# Interface edits in a minibinder against Helcococcus RimM

A methionine on one strand of the Helcococcus ribosome maturation factor RimM meets two helices of a 68-residue minibinder, amid hydrophobic side chains and a few acidic ones.

Target sequence: MQIMNKIKVGKIINTHGIKGELKISKTGVESFDRDIPYYIGNDNIEYSIEKVRKRKDNVMITLKGFNNINKVLKFKDKDIFINEGDMIGLDDDEYYINELIDMEVYNQDNHKIGVIKDVLKYDVNDIYIVKSKDHEIMIPAVKEFILSVDLDNRKIVVKLIEGM

Starting binder: MSRERFERYFGQAAFSVSFFIYEKTGRPVSDGIMARARAYLEEVQPSSLEEMFEEMLPFVEDEIEKEQ

Computed backbone of the complex, before any changes:
């Protein structure tokens, strides 16, 4: 399965004009000007961005092959995602870490286990420190254990195994 | 920290360090190295889970290097 963990990078809040522009309420640092796969809603279809226009409070995009409003009306109110591996984390690592702090953490049965207290940055993999009620939990930040990261709803879903 | 908390945090840090080392090198951390790591951390007395990991990782890496 090629689609692993997806990271929500915005929400399509409206369509604009006759050329199929989509108005995005962005979440986090994604620029929408990269040549990477984007995903909309739950359909697992890879979309490519043709053009991006940045605004003060939002971003306007067009998708390759979707050049009229009738083709894009179905995207209204859908979330837009990228693959975890395409997340921007270069010189903005401190900014990304700060966005993760206090995000709610749930296990795969949707039980809340705590909130992100800290992120330890290392070259092989990062480590999430989760503050629970009366203790802390350490989770390697890799796709085996981090099932999803939703920056808009500030929710992370993890797979816990014995020893965590 | 209390002994109960030390044991819990040691176990969690050991898991994460072992995972990190395996991802980096393809090899598990030996029981001997981990026993020496425990003795070291009992002496250092880390005050948090984060500190436990941050002390354990370089110690384990150094011990692995000595065995090569």
């Amino acid at each position: 399965m090629q689609i692993m963990n997806k990271i929500k990078v915005g929400k399509i809040i409206n369509t604009h004009g006759i050329k199929g522009e989509l108005k995005i309420s962005k979440t986090g640092v994604e620029s929408f000007d990269r040549d990477i796969p984007y995903y909309i809603g739950n359909d697992n279809i890879e979309y490519s961005i043709e053009k991006v226009r940045k605004r003060k409070d939002n971003v306007m995009i067009t998708l390759k092959g979707f050049n009229n409003i009738n083709k894009v009306l179905k995207f209204k109110d859908k979330d837009i995602f990228i693959n975890e591996g395409d997340m921007i984390g270069l010189d903005d690592d401190e900014y990304y870490i700060n966005e993760l702090i206090d995000m709610e953490v749930y296990n795969q049965d949707n039980h809340k286990i705590g909130v992100i207290k800290d992120v330890l940055k290392y070259d092989v993999n990062d480590i999430y420190i989760v503050k629970s009620k009366d203790h802390e939990i350490m989770i390697p930040a890799v796709k085996e254990f981090i099932l999803s990261v939703d920056l808009d709803n500030r929710k992370i879903v993890v797979k816990l195994i014995e020893g965590m | 920290m209390s002994r109960e908390r030390f044991e819990r945090y040691f176990g969690q840090a050991a898991f994460s360090v072992s995972f990190f080392i395996y991802e980096k090198t393809g090899r598990p951390v030996s029981d001997g190295i981990m026993a020496r790591a425990r003795a070291y951390l009992e002496e250092v007395q880390p005050s948090s889970l984060e500190e436990m990991f941050e002390e354990m990782l370089p110690f384990v890496e150094d011990e692995i290097e000595k065995e090569q």

That methionine is M138; every residue numbered above 100 belongs to the target, and the rest to the binder. Binder helix 1 hydrogen-bonds to the backbone of E136 and M138 and covers the loops carrying V124 and F145, while helix 3 lies against L120, Y122 and M138. All structures and effects described here are computed predictions for the interface, not measurements. Each mutant is made from, and compared with, the best binder so far, called the working design.

## E50→K

E50→K is predicted to enhance affinity. In helix 3, E50 pairs with target K117 but also sits near the acidic D118 and E136. Lysine forms a salt bridge with D118 instead, and binder F53 gains contact with L120. Replacing repulsion with attraction probably explains the gain, and the edit is carried forward.

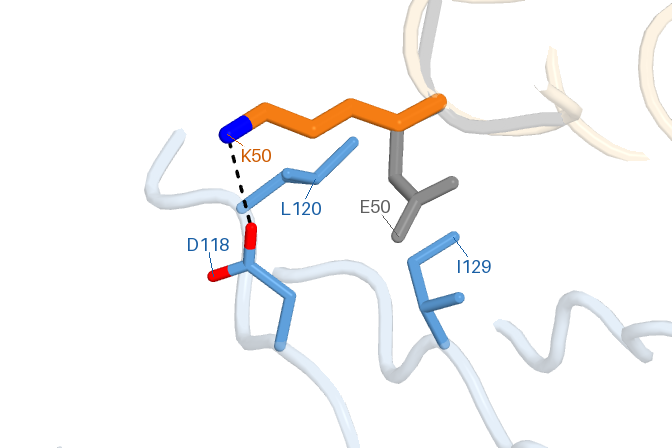
E50→K beside target D118, L120 and I129, with the old side chain gray, the new one orange and target residues blue. In every panel, a dashed line is a polar contact in that particular model; the text counts only contacts that most of the models share.

## A13→M/F20→I

Think of A13→M/F20→I as a large downgrade to predicted binding. Position 13 in helix 1 only grazes M138 with either residue. F20 rests against Y122 and V124, whereas isoleucine scarcely reaches that loop. Lost aromatic packing is the likelier cause, though the edits are not separated.

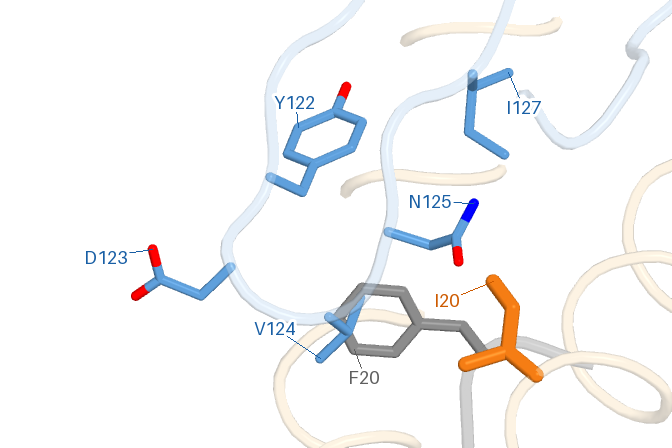
F20→I with target Y122, V124, N125 and I127.

## R8→L/F19→I

With R8→L/F19→I, the binder is expected to hold the target more firmly. Position 8 only brushes H135 before and after. Further along helix 1, I19 keeps the hydrophobic contacts with P140, V142 and F145 but leaves the polar N125, and binder E23 now meets V142. The smaller side chain may fit this patch better. Both edits join the working design.

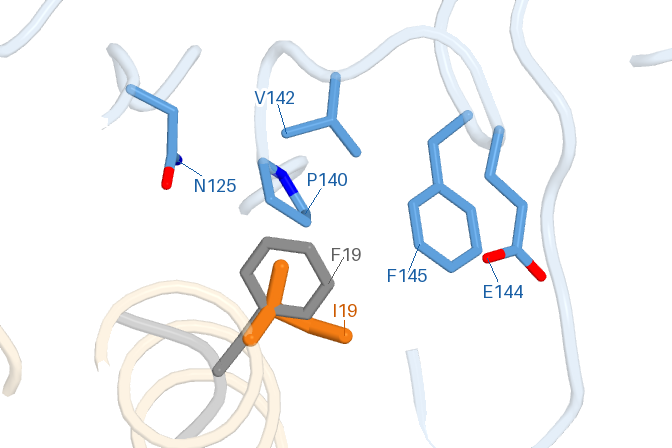
F19→I among target N125, P140, V142 and F145.

## F20→Y/E23→Q

If F20→Y/E23→Q goes ahead, the working design is predicted to be outperformed. Y20 keeps a ring against Y122 and V124 while adding a hydroxyl, and the uncharged Q23 touches V124 as well as V142. This mutant alone cannot apportion the gain, and both edits are kept.

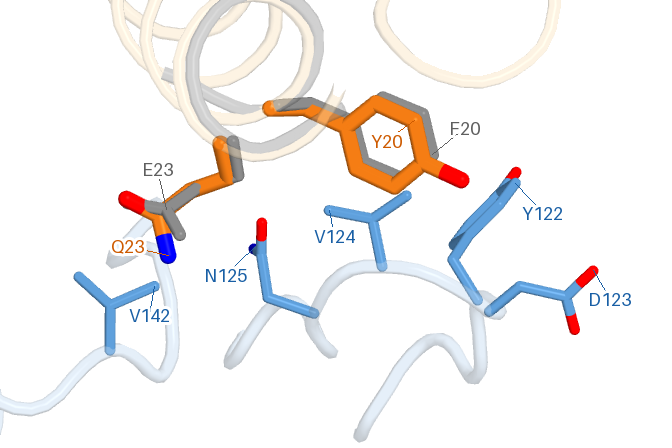
F20→Y/E23→Q with target Y122, V124 and V142.

## F15→T/Q23→W

In the modelled complex, F15→T/Q23→W reduces affinity. F15 in helix 1 lies against a hydrophobic cluster of P140, F145, I161 and M164, while the small, polar threonine merely skims G163. W23 trades V124 and V142 for E144, and binder I19 loses V142. Either edit could account for the decline.

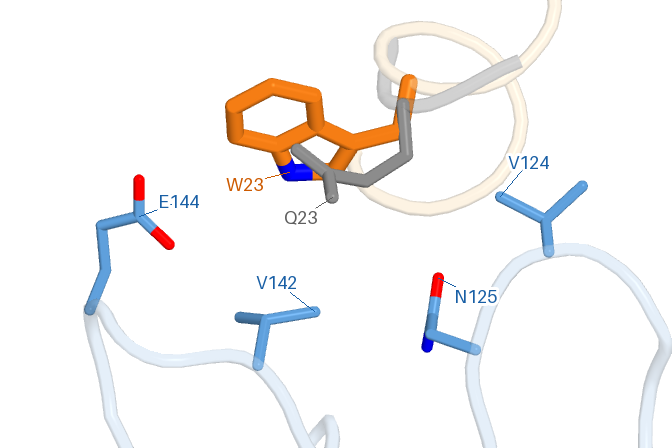
Q23→W near target V124, V142 and E144.

## F15→I/L57→K

F15→I/L57→K amounts to a downgrade in computed binding. Although hydrophobic, isoleucine also loses the cluster and contacts only G163. In helix 3, K57 lies against Y122 as leucine does, and elsewhere binder Y20 gains a hydrogen bond to D123. Both replacements of F15 suggest that the ring's reach matters, though neither is tested alone.

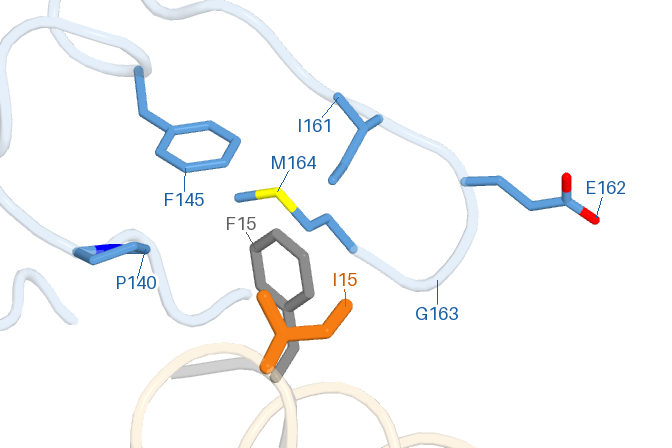
F15→I with target P140, F145, I161, G163 and M164.

## R5→L/Q23→G

With R5→L/Q23→G, the modelled binder holds the target about as firmly. Early in helix 1, L5 gives up arginine's hydrogen bond to the D134 backbone. G23 retains only a trace of contact with V124, while binder Y9 picks up H135. Either the lost contacts matter little or the changes offset one another. The working design stays unchanged.

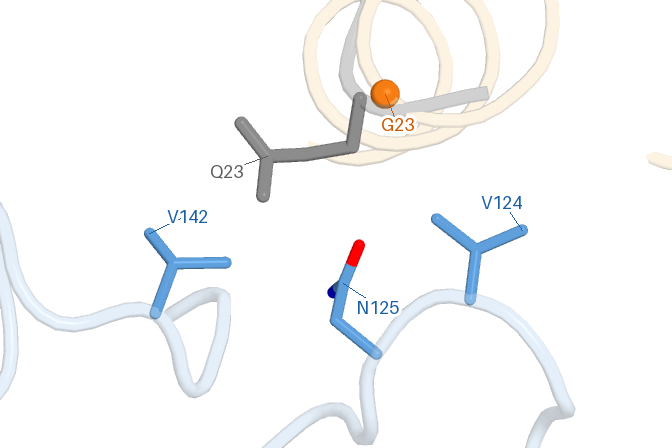
Q23→G near target V124, N125 and V142.

## I19→F/E54→F

Against I19→F/E54→F, the working design is predicted to remain the better binder. F54 in helix 3 adds contact with L120 and Y122, and the restored F19 touches N125 again. Among other shifts, binder Q23 loses V142, and Q12 exchanges its hydrogen bond to the E136 backbone for one to that of M164. This agrees with a preference for isoleucine at 19, but F54 may share responsibility.

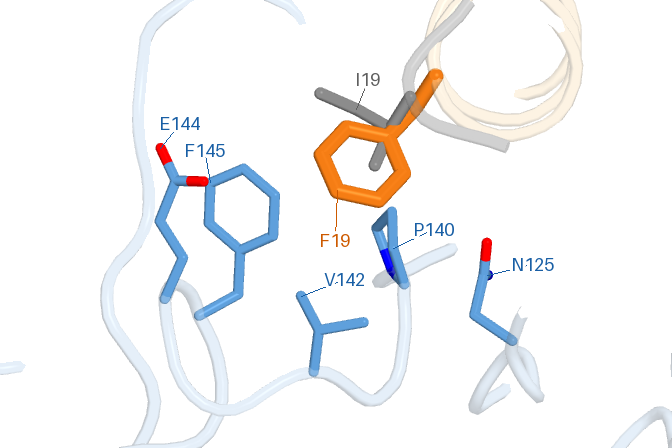
I19→F among target N125, P140, V142 and F145.

## S16→V

S16→V is computed to be an affinity-reducing change. S16 in helix 1 sits against M138. Valine reaches I127 and P140 as well, but binder F15 and I19 both lose P140, and F15 also loses M164. The branched side chain seems to prop its neighbours away from the target.

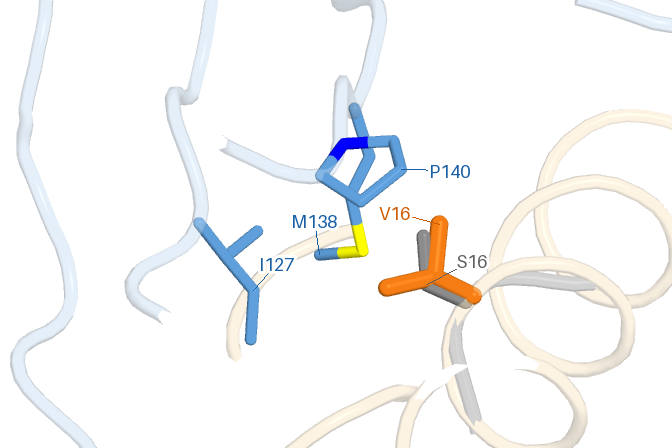
S16→V against target I127, M138 and P140.

## Q12→W

Think of Q12→W as a severe downgrade to modelled binding. From helix 1, the glutamine hydrogen-bonds to the backbone of E136 and M138 and touches I137 and M164. Tryptophan keeps only M164, and the binder shifts on the target. An amide can both donate and accept hydrogen bonds along a strand, a role the bulky indole probably cannot fill.

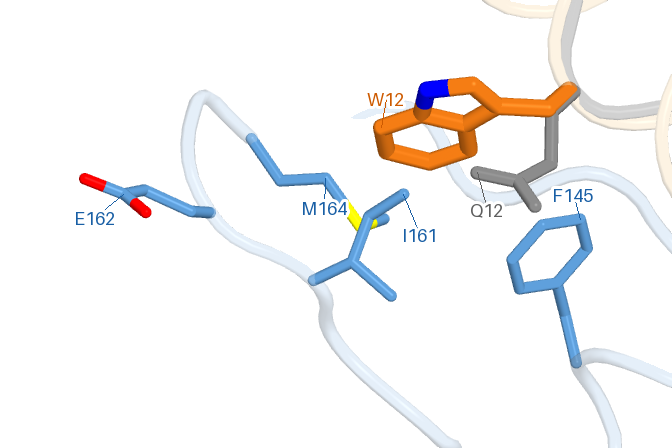
Q12→W with target F145, I161, E162 and M164.

## Y20→A/L49→G

With Y20→A/L49→G, the binder is predicted to hold the target far less firmly. No reliable bound arrangement emerges, so the new contacts are unknown. The edits remove both the ring facing Y122 and V124 and the leucine covering I129, E136, I137 and M138. Glycine may also destabilize helix 3.

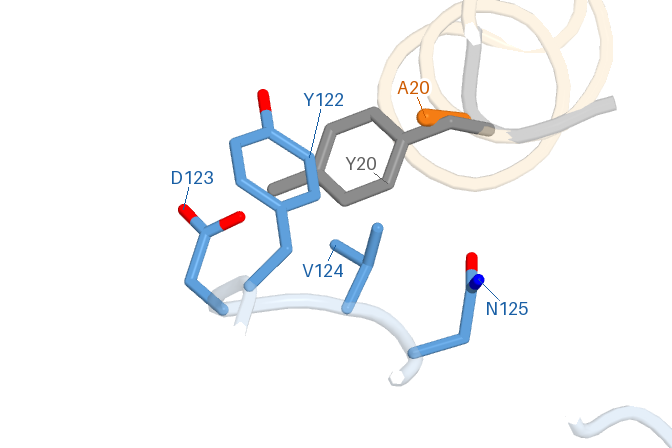
Y20→A with target Y122, D123, V124 and N125.

## I19→H

If I19→H is made, the working design is expected to stay ahead. Histidine still meets P140, V142 and F145 and adds a hydrogen bond to E144. Binder Y20 gains one to the V124 backbone, while Q23 loses V142. The new bonds apparently do not repay placing a polar ring on a hydrophobic patch.

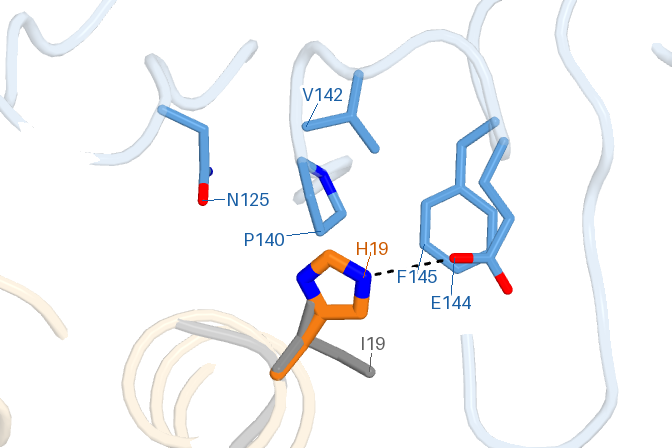
I19→H among target P140, V142, E144 and F145.

## Y20→F

The reversion Y20→F lowers predicted affinity. Both rings lie against Y122 and V124, so the contacts do not explain the difference. The mutant does isolate the hydroxyl, which suggests that tyrosine contributes to the earlier gain from F20→Y/E23→Q.

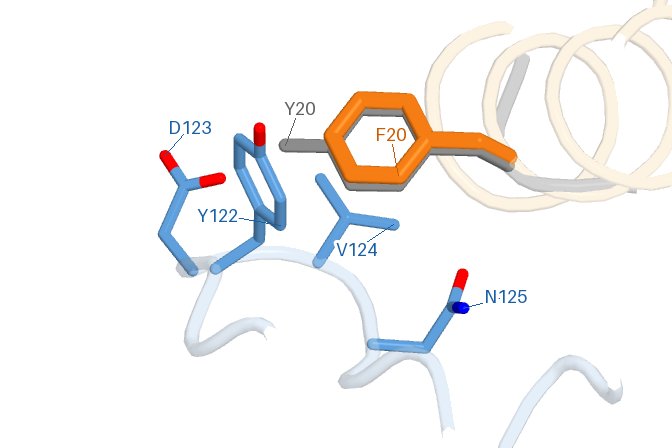
Y20→F beside target Y122, D123, V124 and N125.

## F53→Y

F53→Y counts as a downgrade to predicted binding. The helix 3 ring keeps Y122, I127 and M138, but binder F15 loses P140. A hydroxyl may be hard to accommodate in these largely nonpolar surroundings, disturbing the fit of helix 1.

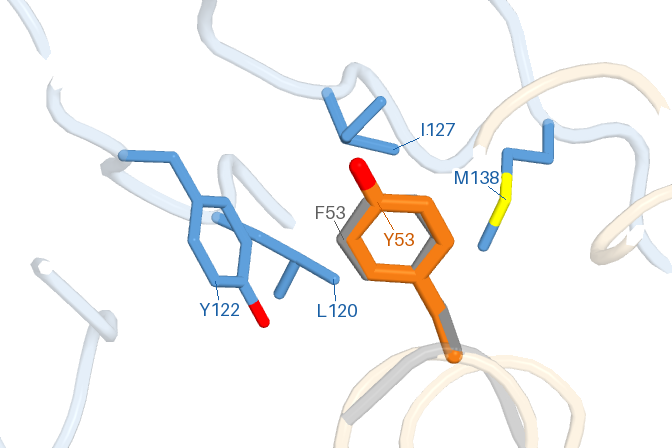
F53→Y with target L120, Y122, I127 and M138.

## S16→M

With S16→M, the binder's computed hold on the target is much weaker. Methionine extends beyond M138 to I127, I139 and P140, while binder F15 loses P140 and I19 loses both P140 and V142. As with valine, added bulk appears to win contacts at its neighbours' expense.

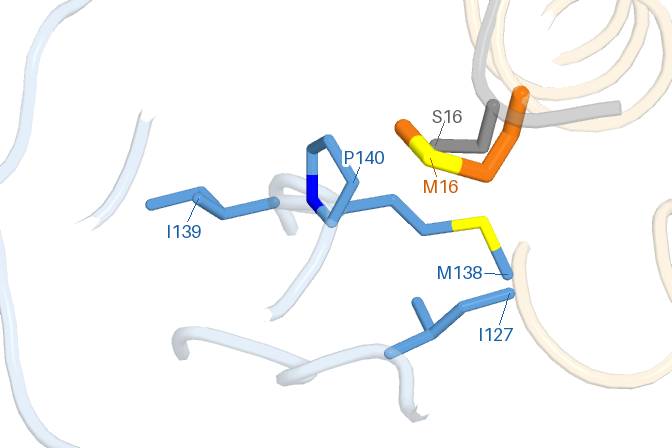
S16→M against target I127, M138, I139 and P140.

## Y9→A

If Y9→A goes ahead, the working design is roughly matched in predicted binding. Alanine loses the hydrogen bond to the E136 backbone and makes no lasting contact, while binder L8 loses H135 and L49 loses I129. These interactions seem dispensable, but the edit brings no gain and is not kept.

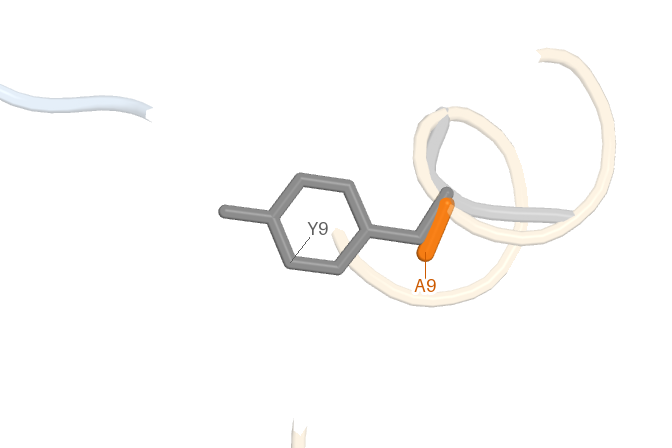
Y9→A, with no target residue close enough to be drawn.

## G11→K/Y20→Q

For the modelled complex, G11→K/Y20→Q is an affinity-reducing change. K11 in helix 1 settles against G163. Q20 keeps Y122 and V124 and adds hydrogen bonding to N125, yet binder I19 loses V142 and F145, and Q23 loses V142. The lost hydrophobic packing may outweigh the polar gains, though either edit could cause it.

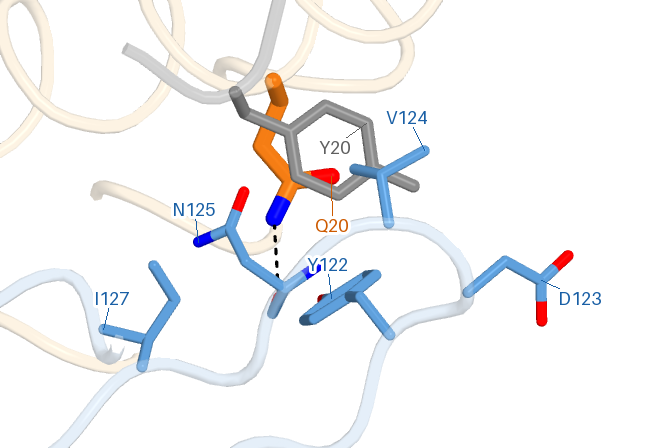
Y20→Q with target Y122, V124, N125 and I127.

## The final design and what the target favors

The best design overall carries R8→L/F19→I/F20→Y/E23→Q/E50→K and is predicted to bind far better than the start, with a confidently modelled interface.

Final binder: MSRERFELYFGQAAFSVSIYIYQKTGRPVSDGIMARARAYLEEVQPSSLKEMFEEMLPFVEDEIEKEQ

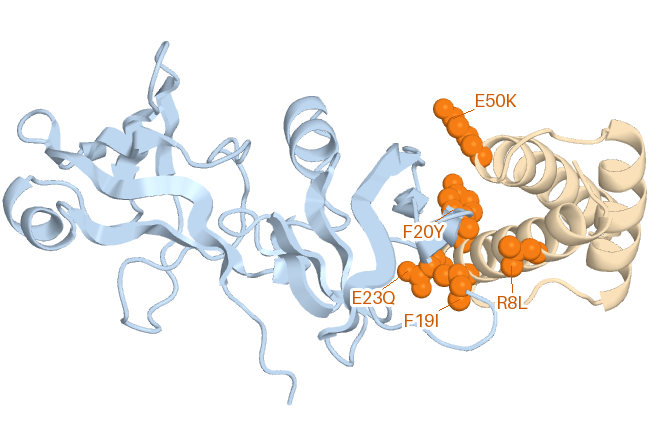
The whole final complex, with the target pale blue, the binder pale orange and side chains that differ from the start as orange spheres.

On helix 1, the predictions favor glutamine at 12 to bond with the target backbone at E136 and M138, and a small residue such as serine at 16. Tyrosine is preferred at 20, against Y122 and V124. Evidence mostly from paired edits supports phenylalanine at 15 and a compact, nonpolar isoleucine at 19, which together cover P140 and F145. On helix 3, the predictions favor a positive charge at 50 near D118, phenylalanine at 53 and probably leucine at 49.

Position 9, and possibly 5 and 23, leave room for change. The models argue against bulk at 12 or 16, an acid at 50, a hydroxyl on the ring at 53, and new hydrogen bonds that come at the cost of packing around V142 and F145.